Substitutions in an antibody Fv against Staphylococcus aureus ribosomal protein S2

The target is 30S ribosomal protein S2 from Staphylococcus aureus: MAQSSGFQGLAGPRGAPDDLKKLTGVSGAIEKKFNDLGIFHYWQLAELNHDTAHQIGEEVGLPSRADGWVAQAKAMTAEAE

The starting Fv, with heavy (HC) and light (LC) chains each numbered sequentially: VH: EVQLQQSGAELVRPGALVKLSCKASGFSISRAYIHWVKQRPEQGLEWIGRIYLRLGITIYDPKFQGKASITADTSSNTAYLQLSSLTSEDTAVYYCARSGDVIDYRVMDYWGQGTSVTVSS VL: DIQMTQSPASLSVSVGETVTITCRASENINKDLAWYQQKQGKSPQLLVYAASKLGDGVPSRFSGSGSGTQYSLKINSLQSEDFGNYYCQHTKQFKPPTFGGGTKLEIK

Folding the sequences together gives this model.
Amino acid sequence: MAQSSGFQGLAGPRGAPDDLKKLTGVSGAIEKKFNDLGIFHYWQLAELNHDTAHQIGEEVGLPSRADGWVAQAKAMTAEAE
Amino acid sequence: EVQLQQSGAELVRPGALVKLSCKASGFSISRAYIHWVKQRPEQGLEWIGRIYLRLGITIYDPKFQGKASITADTSSNTAYLQLSSLTSEDTAVYYCARSGDVIDYRVMDYWGQGTSVTVSS
Amino acid sequence: DIQMTQSPASLSVSVGETVTITCRASENINKDLAWYQQKQGKSPQLLVYAASKLGDGVPSRFSGSGSGTQYSLKINSLQSEDFGNYYCQHTKQFKPPTFGGGTKLEIK
């Protein structure tokens, strides 16, 4: 039967997009690839489980330490509270 | 060559649910984006959303959040559109369309033949 | 959302004529624009992408042009198979793609 990753991106940012380049290893080129997948905000990255984060990291060309940049995104999300 | 074969016409009642299919041949949907587009005579073409099948990532137009659910099954090379809580506003022809890495991923270079959905009381 | 305004809504012309259909975007879309043809009872087909690049197998009598907010599709020496509906679509990042309202091209 049909499978989905369970991840839903956004058609555009909700308000001003976050600067994903503040995450270690995220260049402008990688940020563009995140944006093409519908990822604009730290909270979207903070929600990823390990397997989904790894798959997305591989897709955008980010170093394979997915837990590192997810943890950074969680910290960035907590600071905004 | 590249083809998108859509499932047959649907006649359904308000409040019901329908699941439309879009079978690809001539390419693997695991490396493609599959879009769904709604067409009504008075409203023209409306983009519903897309799925990037390699990762199973979906993106929807906010107008279709909660109405539409896009999925895919790479083993059968098929994408699906599920429409829930049907009303007369959902009566339309629904198209699937491909985009890929040869052309901008938002440019729909091949389209299915369309599936007519009629919601009647 | 980016609003796409097409004109004319319909056009009655004869085979052999040259027609121009226009599409205006509510903001700069930087040539991120596609044109589609939909013949009666058929699905849309890609004609032009990136404002001016022809899709595969599209006859050279079709051409696209424009920049910023203003774009055009030109059909030289109209053929009988060219009658139908034409739609523009923006492909700009960060916004859901939206379509123009369409132009119905009819035989005179």
């Amino acid at each position: 039967m049909a499978q989905s990753s369970g991840f839903q991106g956004l058609a555009g940012p909700r308000g001003a997009p976050d600067d994903l380049k503040k995450l270690t290893g995220v260049s402008g080129a990688i940020e563009k690839k995140f944006n093409d997948l519908g990822i604009f905000h730290y909270w979207q990255l903070a929600e990823l489980n390990h397997d989904t984060a790894h798959q997305i990291g591989e897709e955008v060309g980010l170093p394979s330490r997915a837990d590192g940049w997810v943890a950074q995104a969680k910290a960035m999300t907590a600071e905004a509270e | 060559e590249v083809q998108l074969q859509q499932s047959g016409a649907e006649l359904v009642r308000p409040g019901a649910l329908v699941k439309l299919s879009c079978k690809a041949s001539g390419f693997s949907i695991s490396r493609a984006y599959i879009h769904w587009v709604k067409q009504r005579p008075e409203q023209g073409l409306e983009w519903i959303g897309r799925i990037y099948l390699r990762l199973g990532i979906t993106i929807y137009d906010p107008k279709f959040q909660g109405k539409a659910s896009i999925t895919a099954d790479t083993s059968s090379n098929t994408a699906y559109l599920q429409l829930s809580s049907l009303t007369s506003e959902d009566t339309a022809v629904y198209y699937c369309a491909r985009s890929g890495d040869v052309i901008d991923y938002r440019v729909m270079d091949y389209w299915g033949q369309g599936t007519s959905v009629t919601v009647s009381s | 959302d980016i609003q796409m305004t097409q004109s004319p809504a319909s056009l009655s012309v004869s085979v052999g004529e040259t027609v121009t259909i226009t599409c205006r975007a509510s903001e700069n879309i930087n040539k991120d624009l596609a044109w589609y043809q939909q013949k009666q009872g058929k699905s849309p087909q890609l004609l032009v992408y990136a404002a001016s690049k022809l899709g595969d197998g599209v006859p050279s009598r079709f051409s696209g042009s424009g920049s910023g907010t203003q774009y055009s599709l030109k059909i030289n020496s109209l053929q009988s198979e060219d009658f139908g509906n034409y739609y523009c679509q923006h492909t700009k990042q960060f916004k859901p793609p939206t379509f123009g309202g369409g132009t119905k091209l009819e035989i005179k």

All structures and outcomes here come from computation, and none from an assay.

For this binder, HC I57T is predicted to hinder binding severely. In the starting design, our first reference, this CDR-H2 isoleucine lies against target F7, L37 and I56. With threonine, the complex cannot be placed reliably. A shorter, more polar side chain probably covers that hydrophobic patch poorly.

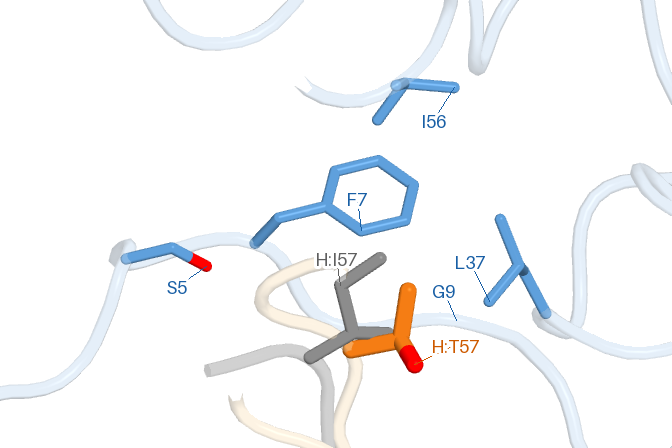
HC I57T overlaid on the reference pose near target F7, L37 and I56, with the old side chain gray, the new one orange and target residues blue. These views use one predicted model apiece and draw its polar contacts as dashes; the description keeps to bonds found in a majority of the models.

Variant HC Y33R/I57N is predicted to be strongly affinity-lowering. HC Y33, in CDR-H1, only grazes target L37 in the reference, and the variant has no dependable binding geometry. An amide facing the hydrophobic patch and a charge near L37 are both plausible liabilities, but their effects cannot be separated.

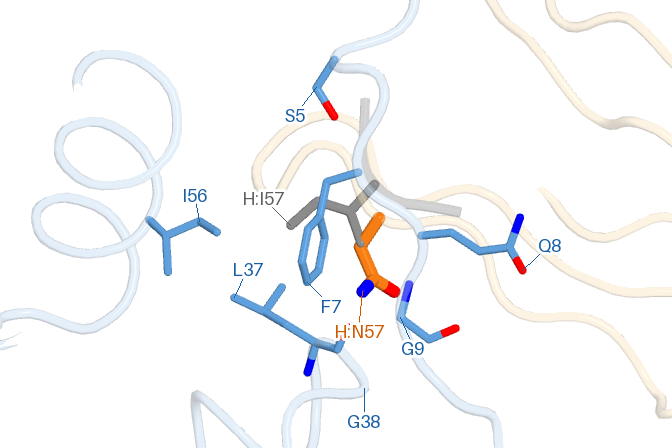
HC I57N overlaid on the reference pose near target F7, L37 and I56.

Due to HC I57H, the modelled interaction is badly undermined, and again no trustworthy pose emerges. Histidine has bulk, but its flat, polar ring seems a poor stand-in for a branched hydrocarbon against target F7, L37 and I56.

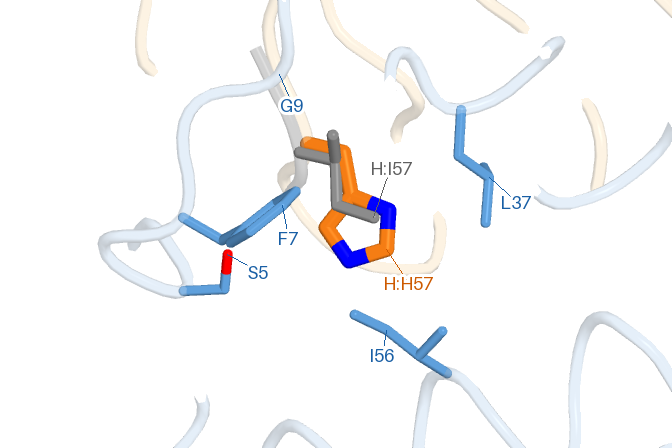
HC I57H overlaid on the reference pose near target F7, L37 and I56.

The HC I59M variant is expected to bind much more weakly than the reference. HC I59, also in CDR-H2, rests on target loop residues G9 and A11, whereas methionine leaves the docking uncertain. Both side chains are hydrophobic, so isoleucine's compact, branched shape may be what matters.

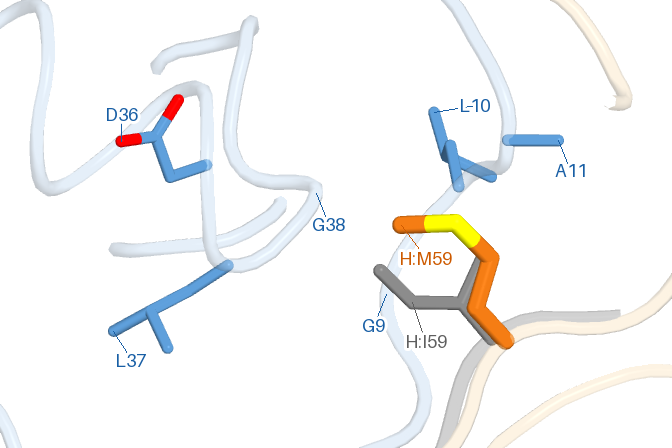
HC I59M with target G9, A11 and L37.

For this binder, LC K95S is predicted to help binding, and it becomes the reference. The CDR-L3 lysine only brushes target A11, and serine makes similarly light contact with A11 and G12. The larger changes are nearby: LC Q93 gains contact with target N35 and LC F94 with target P17, while HC L55 loses target L37. Removing a long, charged side chain may let CDR-L3 settle better, though the contacts at position 95 itself explain little.

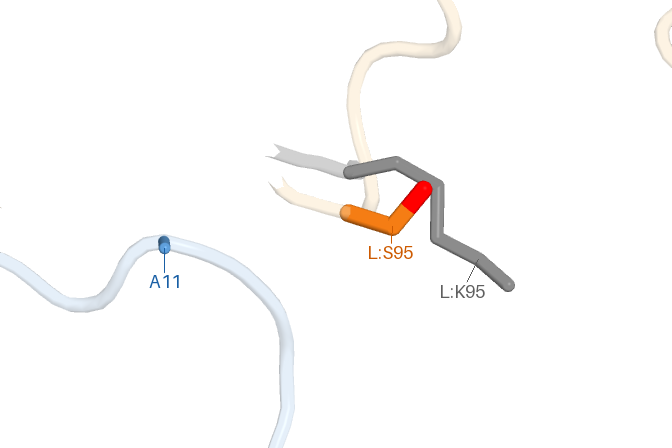
LC K95S beside target A11.

Variant HC I57K is computed to be sharply affinity-lowering. The isoleucine contacts target F7 and L37 in this reference, and lysine yields no convincing complex. Burying a charge there would be costly, which fits the results for the other polar replacements.

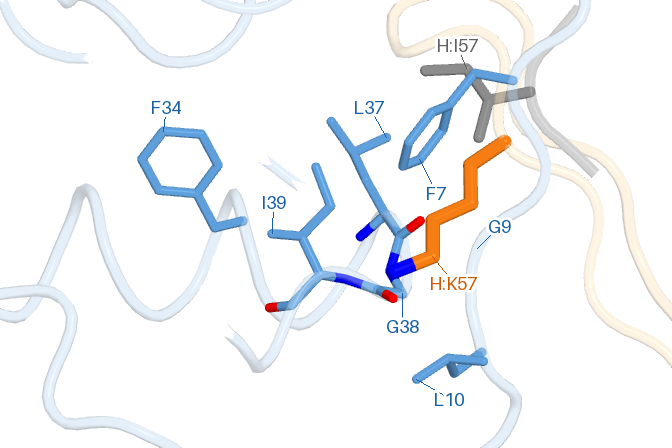
HC I57K overlaid on the reference pose near target F7 and L37.

Due to HC Y52W, the predicted interaction is undermined. The CDR-H2 tyrosine sits against target L37 and E59 and hydrogen bonds to E59. Tryptophan keeps the packing but loses that bond, and a new backbone hydrogen bond between HC G56 and target G6 does not make up for it. The tyrosine hydroxyl appears well placed for the carboxylate.

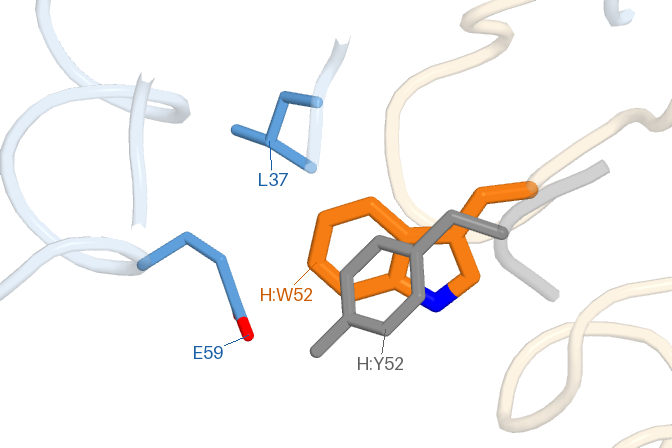
HC Y52W with target L37 and E59.

The HC T58S variant is expected to bind on par with the reference, and it is not kept. Both residues hydrogen bond to target F7 and G9, backbone to backbone, which probably explains why the methyl group is dispensable. The bond from HC R50 to the target D36 backbone disappears without evident cost, as do the contacts of LC Q93 with target N35 and LC F94 with target P17.

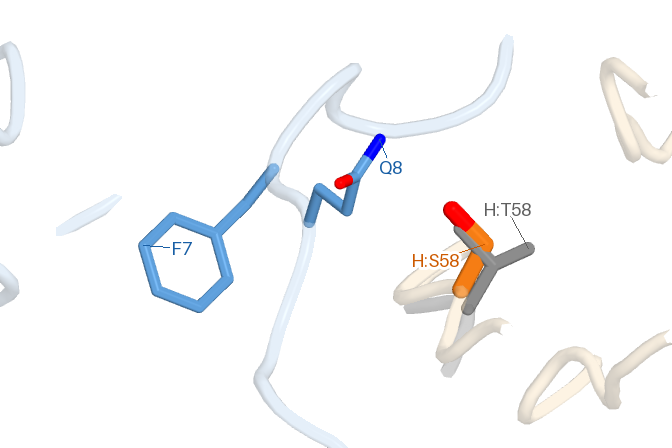
HC T58S with target F7 and Q8.

For this binder, HC I59Y is predicted to hinder binding greatly. In the current reference, the isoleucine fits between target G9, A11, L37 and G38. With tyrosine, no reliable arrangement is found. A large ring probably has no room where the target's backbone comes so close.

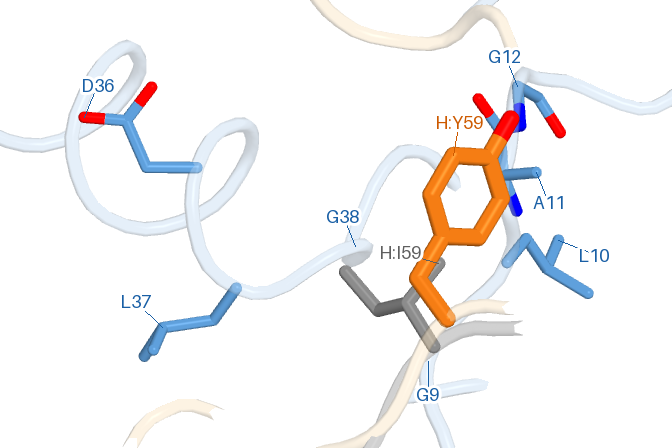
HC I59Y overlaid on the reference pose near target G9, A11, L37 and G38.

Variant HC Y33W is predicted to be affinity-enhancing, and it joins LC K95S in the reference. The tyrosine's hydrogen bond to the target D36 backbone gives way to tryptophan packing against target L37. The broader ring may cover that leucine well enough to outweigh the lost bond. The contacts that vanish with HC T58S vanish here too, suggesting they contribute little.

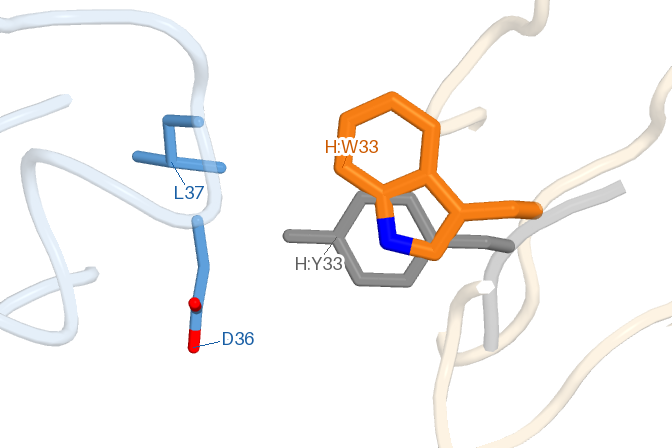
HC Y33W with target D36 and L37.

With HC Y105H, the modelled interaction is essentially undisturbed, so the reference stands. The CDR-H3 tyrosine both leans on target D36 and hydrogen bonds to it, while histidine keeps only the packing. LC Q93 regains target N35 and LC F94 regains target P17. Either those contacts compensate, or this particular hydrogen bond adds little.

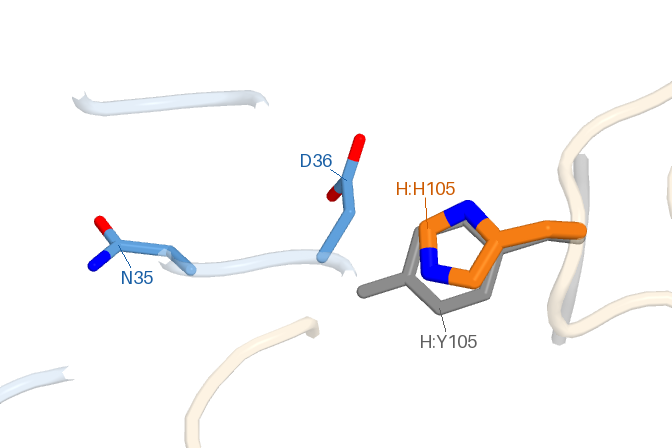
HC Y105H with target N35 and D36.

The HC L55Y/LC Q93G variant is expected to bind far more weakly than the reference. Beforehand, HC L55 in CDR-H2 touches target E59 and bonds to target S5 through its backbone, while LC Q93 in CDR-L3 hydrogen bonds to target D36. Afterwards, the pose is too uncertain to read. Tyrosine might crowd the target, and glycine removes a polar side chain and may loosen its loop, but either or both could be responsible.

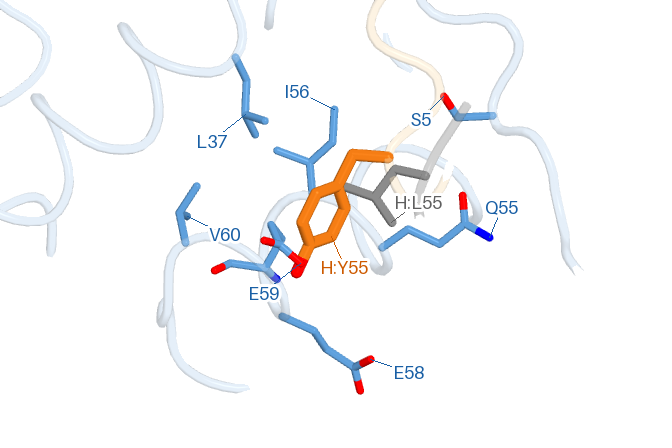
HC L55Y overlaid on the reference pose near target S5, Q55 and E59.

For this binder, HC I59T is predicted to hinder binding heavily. Isoleucine's contact with target G9 and A11 is replaced by no credible pose. Threonine keeps the branching but is smaller and polar. Taken with methionine and tyrosine, this suggests that the site needs shape, size and hydrophobicity together.

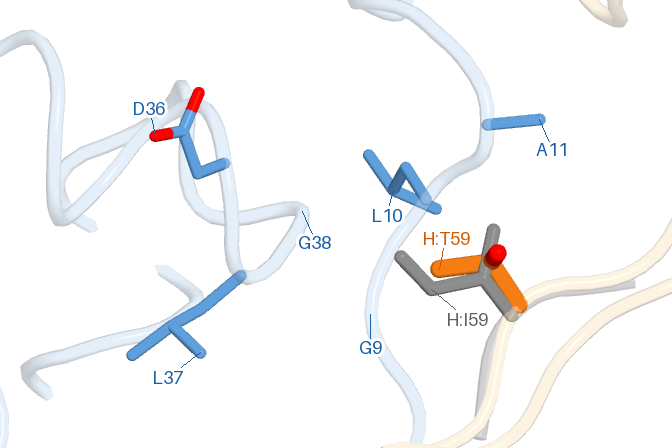
HC I59T with target G9, A11 and L37.

Variant HC R50L is computed to be strongly affinity-lowering. This CDR-H2 arginine only skims target D36, and leucine makes no consistent target contact. HC Y105 shifts its hydrogen bond from the D36 side chain to its backbone, while HC L55 gains target L37 and HC G56 gains a bond to target S5. These changes do not explain so large a drop. The arginine may supply useful positive charge near D36, or support the surrounding loops.

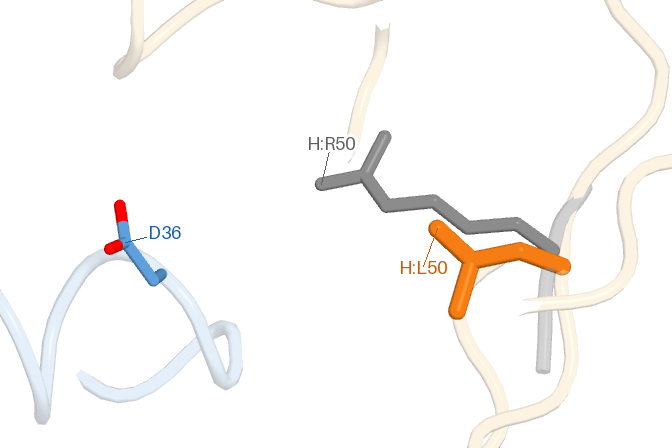
HC R50L beside target D36.

Due to HC G56E/LC F94Y, the predicted interaction is reinforced, and both substitutions enter the reference. At HC 56 in CDR-H2, glycine and glutamate alike only brush the target loop around S5 to F7. In CDR-L3, phenylalanine contacts target P13, N35 and F40. Tyrosine keeps N35 and F40, gives up P13, and both touches and hydrogen bonds to target D36, as LC Q93 loses its own bond to D36. Combining ring packing with a hydrogen bond is an appealing explanation, but neither substitution is tested alone.

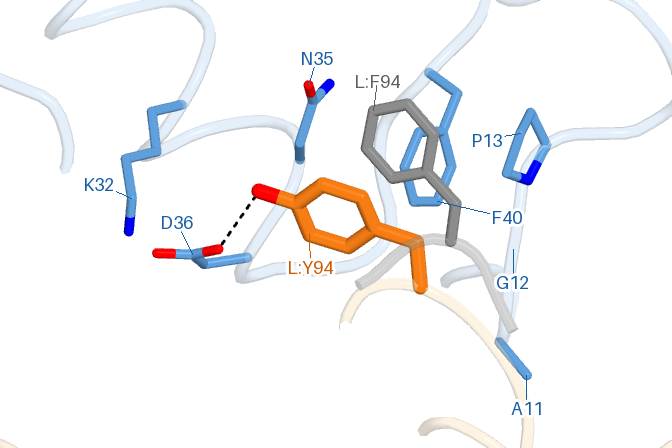
LC F94Y with target P13, N35, D36 and F40.

The HC L55M/LC Y94E variant is expected to bind much more weakly than the reference. Methionine keeps leucine's contacts with target Q55 and E59 and adds target I56, which HC I57 loses. Glutamate gives up tyrosine's contacts with target N35, D36 and F40 and rests only on P13, although LC Q93 recovers its N35 contact and D36 bond. Losing the ring and putting a negative charge near D36 could account for the drop, but the methionine may contribute too.

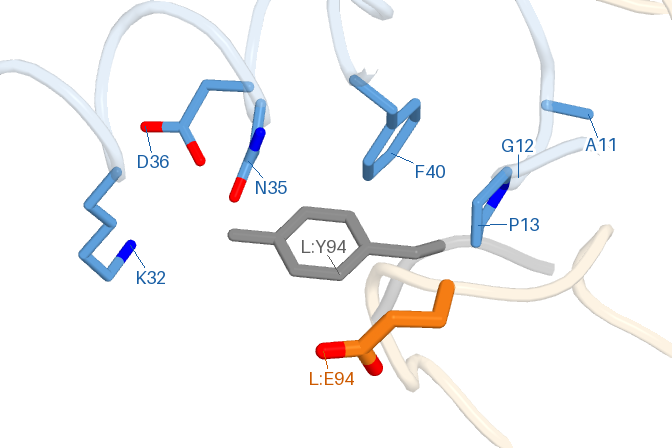
LC Y94E with target P13, N35, D36 and F40.

The best design overall carries HC Y33W/G56E and LC F94Y/K95S. It is predicted to bind far better than the start, with a confidently modelled interface in which LC S95 also makes a backbone hydrogen bond to target A11.

Its sequence is: VH: EVQLQQSGAELVRPGALVKLSCKASGFSISRAWIHWVKQRPEQGLEWIGRIYLRLEITIYDPKFQGKASITADTSSNTAYLQLSSLTSEDTAVYYCARSGDVIDYRVMDYWGQGTSVTVSS VL: DIQMTQSPASLSVSVGETVTITCRASENINKDLAWYQQKQGKSPQLLVYAASKLGDGVPSRFSGSGSGTQYSLKINSLQSEDFGNYYCQHTKQYSPPTFGGGTKLEIK

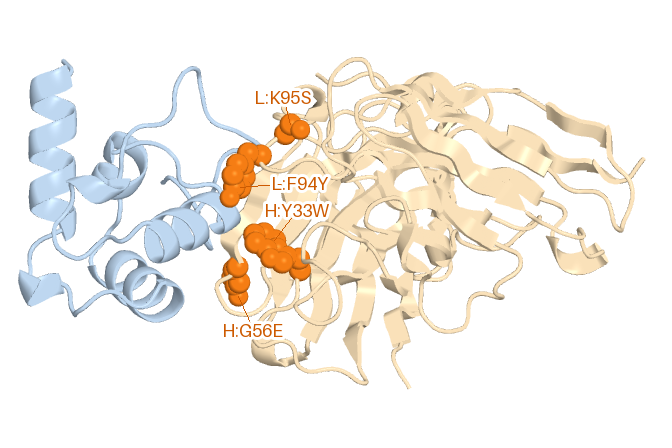
The final complex, with the target pale blue, the binder pale orange and side chains that differ from the start as orange spheres.

For this target, the predictions favor an interface centered on CDR-H2, with isoleucine at both HC 57 and HC 59. The first covers target F7, L37 and I56, and the polar or charged replacements tried all fare badly. The second fits against target G9 and A11, where longer, aromatic and smaller polar side chains are all disfavored. Between them, HC 58 binds the target through its backbone and accepts threonine or serine. Target L37 appears to welcome tryptophan at HC 33, whereas at HC 52 tyrosine is preferred, probably for its hydrogen bond to target E59. HC R54 forms a salt bridge to that same glutamate, HC Y60 and Q65 meet target Q8, and LC P96 rests on target A11, though none of these is varied.

Around target D36, the predictions favor keeping HC R50 despite its light contact, and allow tyrosine or histidine at HC 105. In CDR-L3 they favor serine over lysine at LC 95 and, more tentatively, an aromatic ring at LC 94 against target N35 and F40, with a hydroxyl that reaches D36. That tyrosine is supported only together with HC E56. Likewise, the cautions against arginine at HC 33, tyrosine or methionine at HC 55, glycine at LC 93 and glutamate at LC 94 rest only on paired substitutions.